Side-chain swaps in a minibinder against ubiquitin-conjugating enzyme E2 2

The target was ubiquitin-conjugating enzyme E2 2 from leotiomyceta.

Target sequence: MTSAAASLLGRQLKEIQKAKDLPGISCGLVKDNIFEWEVMLMLSDECKYYGGGNWRCLLSFPEDYPHAPPKLTFCDPIPYHPNIYPKTGVLCISILHPSGHDEYGYEDASERWTPIQTPETILLSVVSLMNDPNDSSPANVEAARLWREAQANPKGKEMREWKSRCRALVRQSLGEE

Starting binder: SKRREERIRKLKEAIEYLEKNPDVSEDEMISMAKDLGISEERFRRILPGGIPAKFLYYLKSLLRRLE

A model of the two together, with the target as the first chain:
Amino acid sequence: MTSAAASLLGRQLKEIQKAKDLPGISCGLVKDNIFEWEVMLMLSDECKYYGGGNWRCLLSFPEDYPHAPPKLTFCDPIPYHPNIYPKTGVLCISILHPSGHDEYGYEDASERWTPIQTPETILLSVVSLMNDPNDSSPANVEAARLWREAQANPKGKEMREWKSRCRALVRQSLGEE
Amino acid sequence: SKRREERIRKLKEAIEYLEKNPDVSEDEMISMAKDLGISEERFRRILPGGIPAKFLYYLKSLLRRLE
Repeated sequence: MTSAAASLLGRQLKEIQKAKDLPGISCGLVKDNIFEWEVMLMLSDECKYYGGGNWRCLLSFPEDYPHAPPKLTFCDPIPYHPNIYPKTGVLCISILHPSGHDEYGYEDASERWTPIQTPETILLSVVSLMNDPNDSSPANVEAARLWREAQANPKGKEMREWKSRCRALVRQSLGEE
Repeated sequence: SKRREERIRKLKEAIEYLEKNPDVSEDEMISMAKDLGISEERFRRILPGGIPAKFLYYLKSLLRRLE
């Protein structure tokens, strides 16, 4: 018997796989489990910092999806990014935070998870975030600080360090070192 | 180098084939990948779901980096 969540995810997976406006996003299942998706984000060279890299992610969906959000985890190499936990790769953004949780009480409740979000909207938001980091909900405090300092002086040492870290990780994501 | 030029030529051939044959099987894509020096393990890691259009996108990105 197929659950309502599994049926919805099956349709959403096919929609992403067929979408012509998502050429750099490839999705499949981990061990044929519809609740666990393996995702490759092949970012355009035009993305400022992480462009040209291949970023593997796991989307883990709850059994009551879409009433609760999935969890998105970046695999190795984990991007150096304000919204990505540096040791686990878990993405920390408001649209993936359950409504009503005090854990994220500092966030605007209207910006949290709602069932209107889809894997497609989530992944497009992730692509946008990789290009334009948000330091308002930091999972990596050091990356958030560096990013803030880099933005304050775009020609300064901090922006050069930011770019250098990003480019090194891009090379690792391609297997080039 | 001659190896780089040969790889570019093979990539262009694979890209043209995929553009004309959007419904190739996963087995055929894996064979094409191997001819390009991409192992089956790497193919599956890079392209979960094994969709030809995503393989085409990937090969185009490789070509841009070599040219």

All structures and effects on binding described here were predicted by computation, not measured in the laboratory.

The first step, K54I/Y58F, ranked far lower than the starting design. Binder K54 had hydrogen-bonded to the backbone of target L22 and I25 and rested against I25 and S26, while binder Y58 lay on target M42. The variant could not be placed reliably. Isoleucine cannot donate lysine's side-chain hydrogen bonds, a plausible cost, but the loss of the tyrosine hydroxyl may also have mattered.

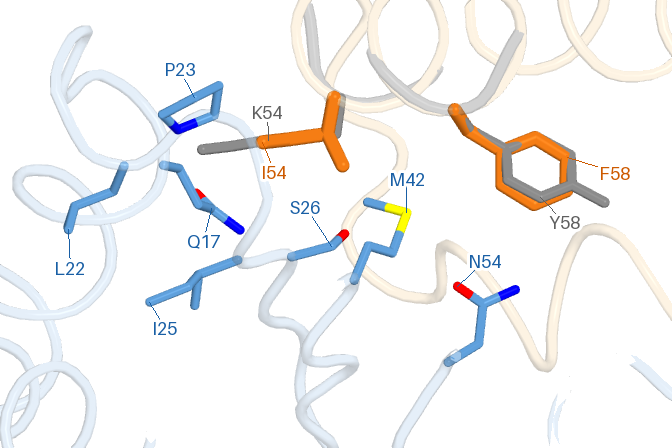
K54I/Y58F laid onto the earlier pose near target L22, I25, S26 and M42, with old side chains gray, new ones orange and target residues blue. Each close-up shows one of several predicted models, with close polar atoms joined by dashes; the text follows the consensus of the predictions, so the two can differ.

I46P, in the binder's third helix, greatly reduced predicted binding. The isoleucine had only grazed target M40, yet with proline no dependable pose emerged. Proline lacks a backbone NH and may have distorted the helix just ahead of the binder's interface loop.

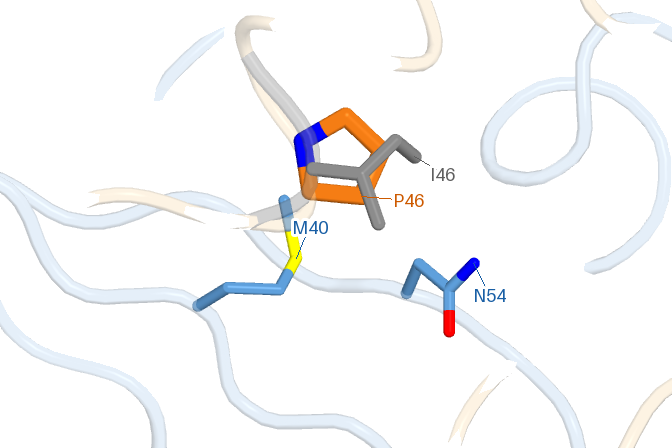
I46P beside target M40 and N54.

R65A, in the fourth helix, ranked worse. The arginine had hydrogen-bonded to the backbone of target G52 and leaned on target L174, whereas alanine kept no lasting contact. The position seems to need a long side chain with a suitable donor at its tip.

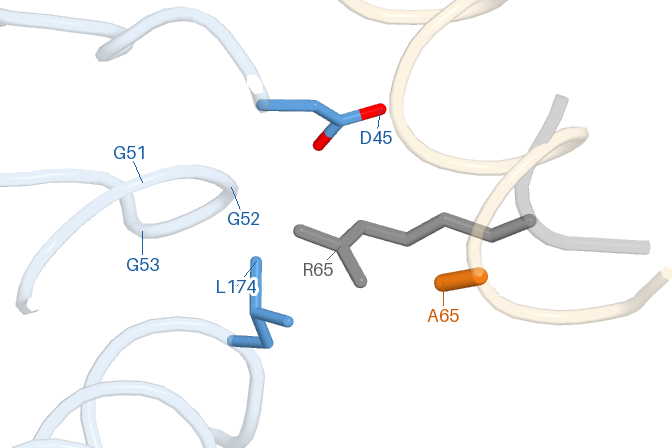
R65A near target D45, G52 and L174.

R42Y, in the third helix, was inferior by the score. The arginine's hydrogen bond to the backbone of target L174 disappeared, and the tyrosine merely brushed target N54, although binder I46 now settled on target M40. The contacts do not show whether the lost bond or the bulky ring was responsible.

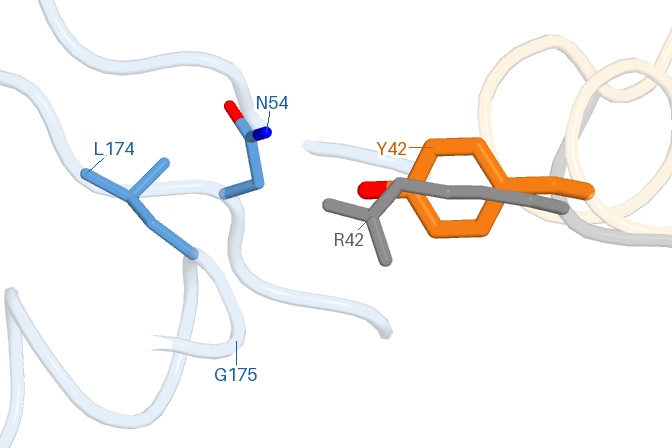
R42Y near target N54 and L174.

The next step, R42N/I46M, improved predicted binding and became the working design. Binder N42 had no persistent contact, so the bond to target L174 was dispensable in this combination. Binder M46 spread over target M40, M42 and N54, while binder L47 drew back from M42. A flexible, nonpolar side chain suits a patch of methionines and is the likelier source of the gain, though neither swap was tested alone.

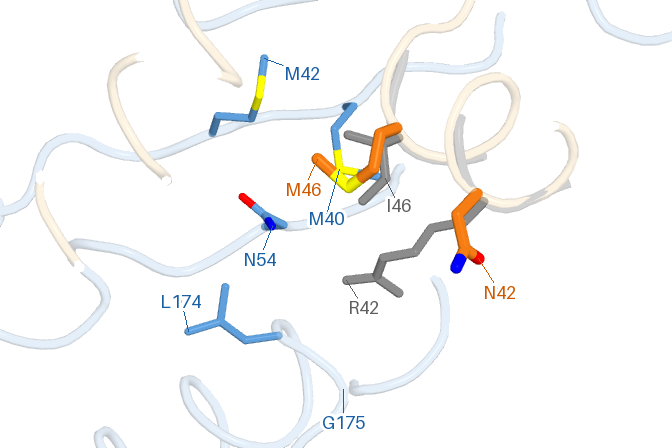
R42N/I46M with target M40, M42, N54 and L174.

L47N/Y57W ranked far below that working design. Binder L47, in the loop, had been only lightly in touch with target S26 and M42. Binder Y57, in the fourth helix, had lain against target P23, G24 and M42 and hydrogen-bonded to the M42 backbone. The variant's placement was uncertain. Tryptophan may have been unable to reproduce that bond, or a polar residue may have unsettled the loop.

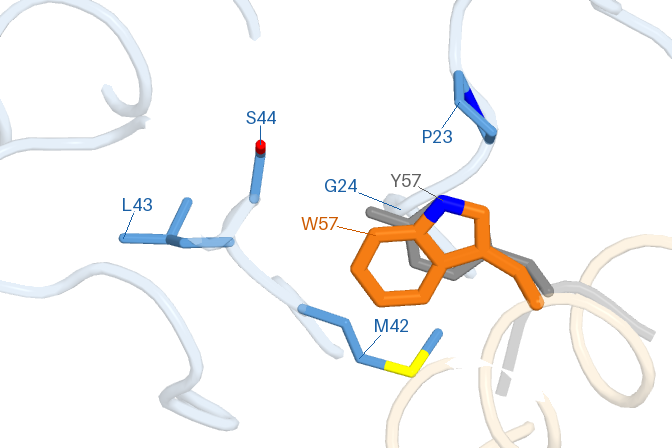
Y57W beside target P23, G24 and M42.

I51M left predicted binding essentially unchanged and was not kept. Both side chains at this loop position rested on target Q17, suggesting that either nonpolar shape would serve. Binder P48 lost its contact with target V39 without evident cost.

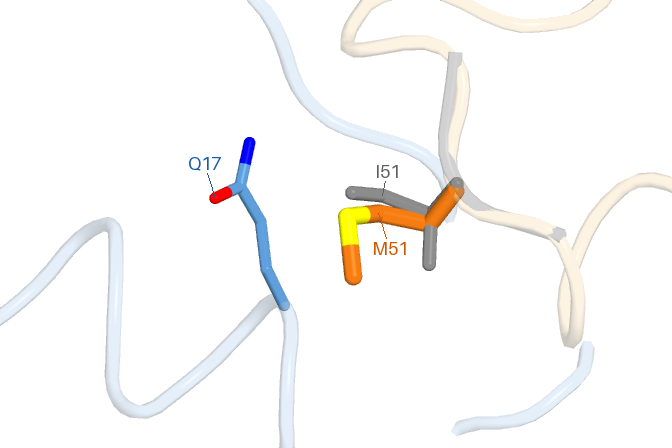
I51M against target Q17.

L47E was predicted to destabilize the complex severely. The glutamate gained a hydrogen bond to target S26, and binder K54 picked up target P23, but binder P48 came away from target V39 and M40. A charge beside this methionine-rich surface may be costly to shield from water, and it apparently disturbed the loop's seating.

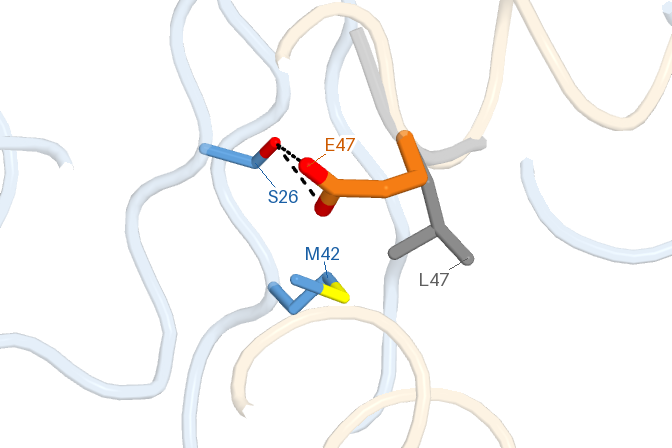
L47E near target S26 and M42.

P48M/K54Y ranked much worse. Binder P48 had sat on the target's strands, touching S26, C27, E38, V39 and M40 and making a backbone hydrogen bond to S26. Binder K54 had bonded to the nearby target backbone at L22 and I25. With both replaced there was no trustworthy pose, and the blame cannot be divided.

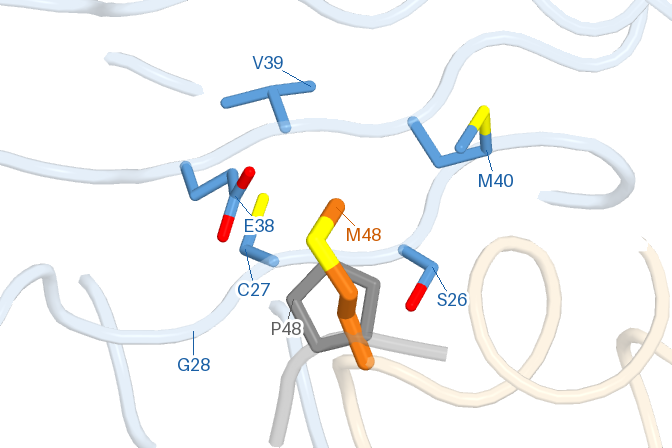
P48M over target S26, C27, E38, V39 and M40.

P48F on its own was also far inferior by the score. The phenylalanine touched target G28 and E38 but gave up the hydrogen bond to S26 and the rest of proline's footprint. A new contact between binder K54 and target Q17 did not compensate. Proline's compact ring probably both fits this spot and holds the loop in shape.

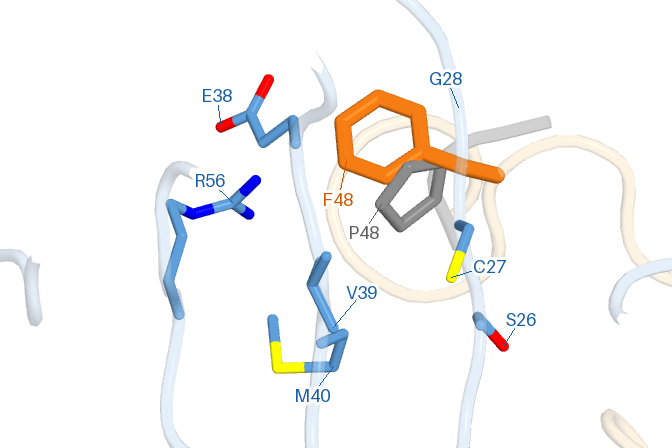
P48F among target S26, G28, E38 and M40.

P48M/G49M sharply reduced predicted binding. Besides removing the proline from the target's strands, it added bulk at binder G49, which had skimmed target Q17, C27 and G28. No convincing pose resulted. The loop may need glycine's small size and backbone freedom, but losing the proline could have been enough.

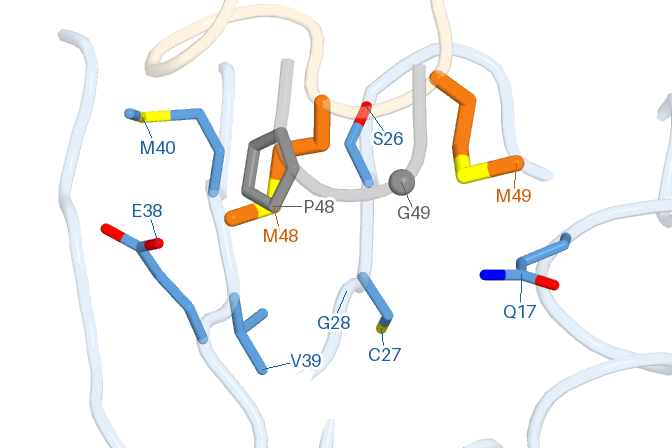
P48M/G49M near target Q17, S26, C27, G28 and M40.

S61R, in the fourth helix, ranked higher and joined R42N/I46M in the working design. The serine had made no consistent contact. Arginine lay along target M42 and hydrogen-bonded to target N54 and to the backbone of target L43 and G53. Its chemistry appears well matched here, with a nonpolar stem for the methionine and a guanidinium tip for the oxygens beyond.

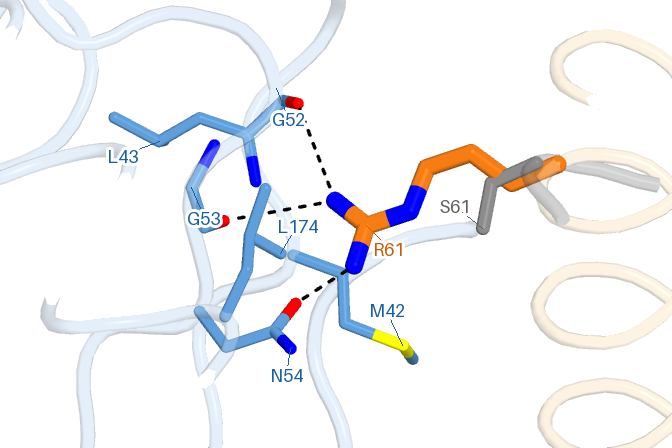
S61R with target M42, L43, G53 and N54.

M46H/R61M ranked lower than the updated design. Binder H46 kept target M40 and N54 but lost M42. Binder M61 touched target M42 and G52 but made none of the arginine's hydrogen bonds. This fits a need for nonpolar coverage at 46 and donors at 61, although either swap could account for the decline.

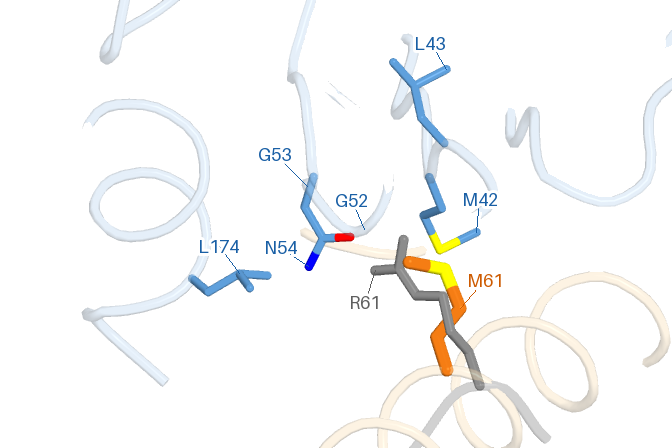
R61M near target M42, L43, G52, G53 and N54.

K54N ranked about level, so the working design retained lysine. The asparagine kept the hydrogen bond to the backbone of target I25, exchanged the one to L22 for one to P23, and both touched and bonded to target S26. Hydrogen bonding to this stretch of backbone thus seems to matter more than positive charge.

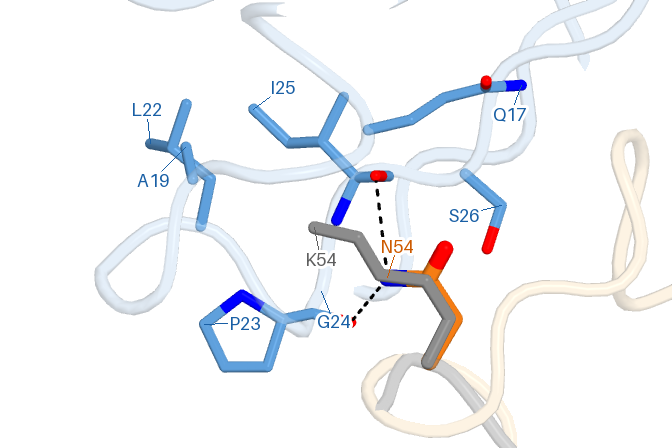
K54N beside target L22, P23, I25 and S26.

K54L/R64H was predicted to destabilize the complex greatly. Binder L54 rested on target G24, I25 and S26 without lysine's backbone hydrogen bonds. Binder R64, which formed a salt bridge with target D45 at the start, was by now barely reaching it, and histidine hydrogen-bonded there instead. Binder L47 regained target M42, but binder P48 lost target C27 and binder R65 lost its bond to target G52. Covering backbone oxygens with leucine is a likely penalty, though the histidine may have contributed.

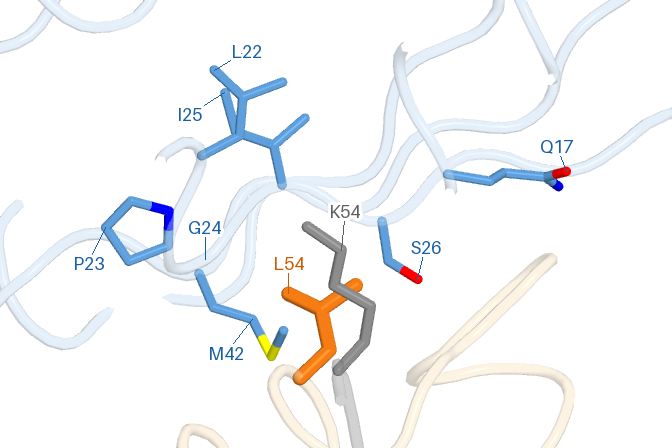
K54L against target L22, G24, I25 and S26.

K54E/R65K ranked worse. Binder E54 touched and hydrogen-bonded to target S26 but, lacking a donor, left the target's L22 and I25 backbone unpaired. Binder R65 had by then been making a salt bridge with target D45 as well as its G52 and L174 contacts, and lysine managed only a glancing touch on L174. The loop also shifted, with binder G49 taking over the S26 backbone bond from P48, which lost target C27. New contacts from binder R45 to target R56 and from binder L47 to target M42 evidently did not offset these losses.

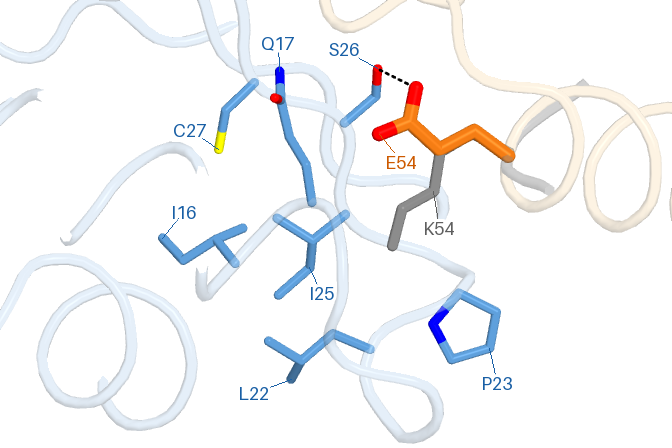
K54E near target L22, I25 and S26.

R45Y, in the third helix, made no appreciable difference to predicted binding and was not adopted. The arginine had hovered near target E38, M40 and the like-charged R56. Tyrosine settled on M40 and R56, but binder P48 lost its backbone hydrogen bond to target S26, so gain and loss may have cancelled.

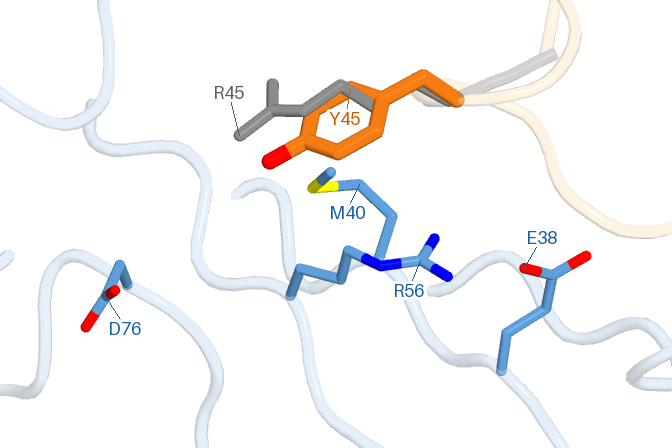
R45Y with target E38, M40 and R56.

The best design overall carried R42N/I46M/S61R. It ranked far higher than the start, and its interface was predicted with confidence.

Final binder: SKRREERIRKLKEAIEYLEKNPDVSEDEMISMAKDLGISEENFRRMLPGGIPAKFLYYLKRLLRRLE

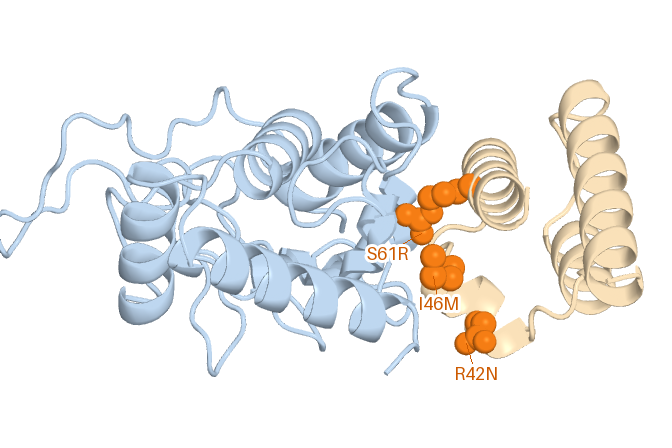
The final complex, with the target pale blue, the binder pale orange and the side chains that differ from the start as orange spheres.

For this target, the predictions favor a nonpolar center bordered by hydrogen-bond donors, many of them directed at the target's backbone. At the center, binder P48 sits on the strands around target S26 and M40, while M46, Y57 and Y58 gather around target M42. At the border, they favor a donor such as lysine or asparagine at binder 54 for the target's L22 to S26 stretch, arginine at 61 for target L43, G53 and N54, and arginine at 65 for target D45, G52 and L174. Binder 51 accepts isoleucine or methionine against target Q17, and 45 accepts arginine or tyrosine.

The predictions argue against replacing P48, putting proline at 46, glutamate at 47 or tyrosine at 42, and shortening R65 to alanine. Nonpolar, aromatic or acidic residues at 54 also fared poorly, though only ever alongside a second swap. A new hydrogen bond was no guarantee of better predicted binding, particularly when the loop around P48 lost its hold.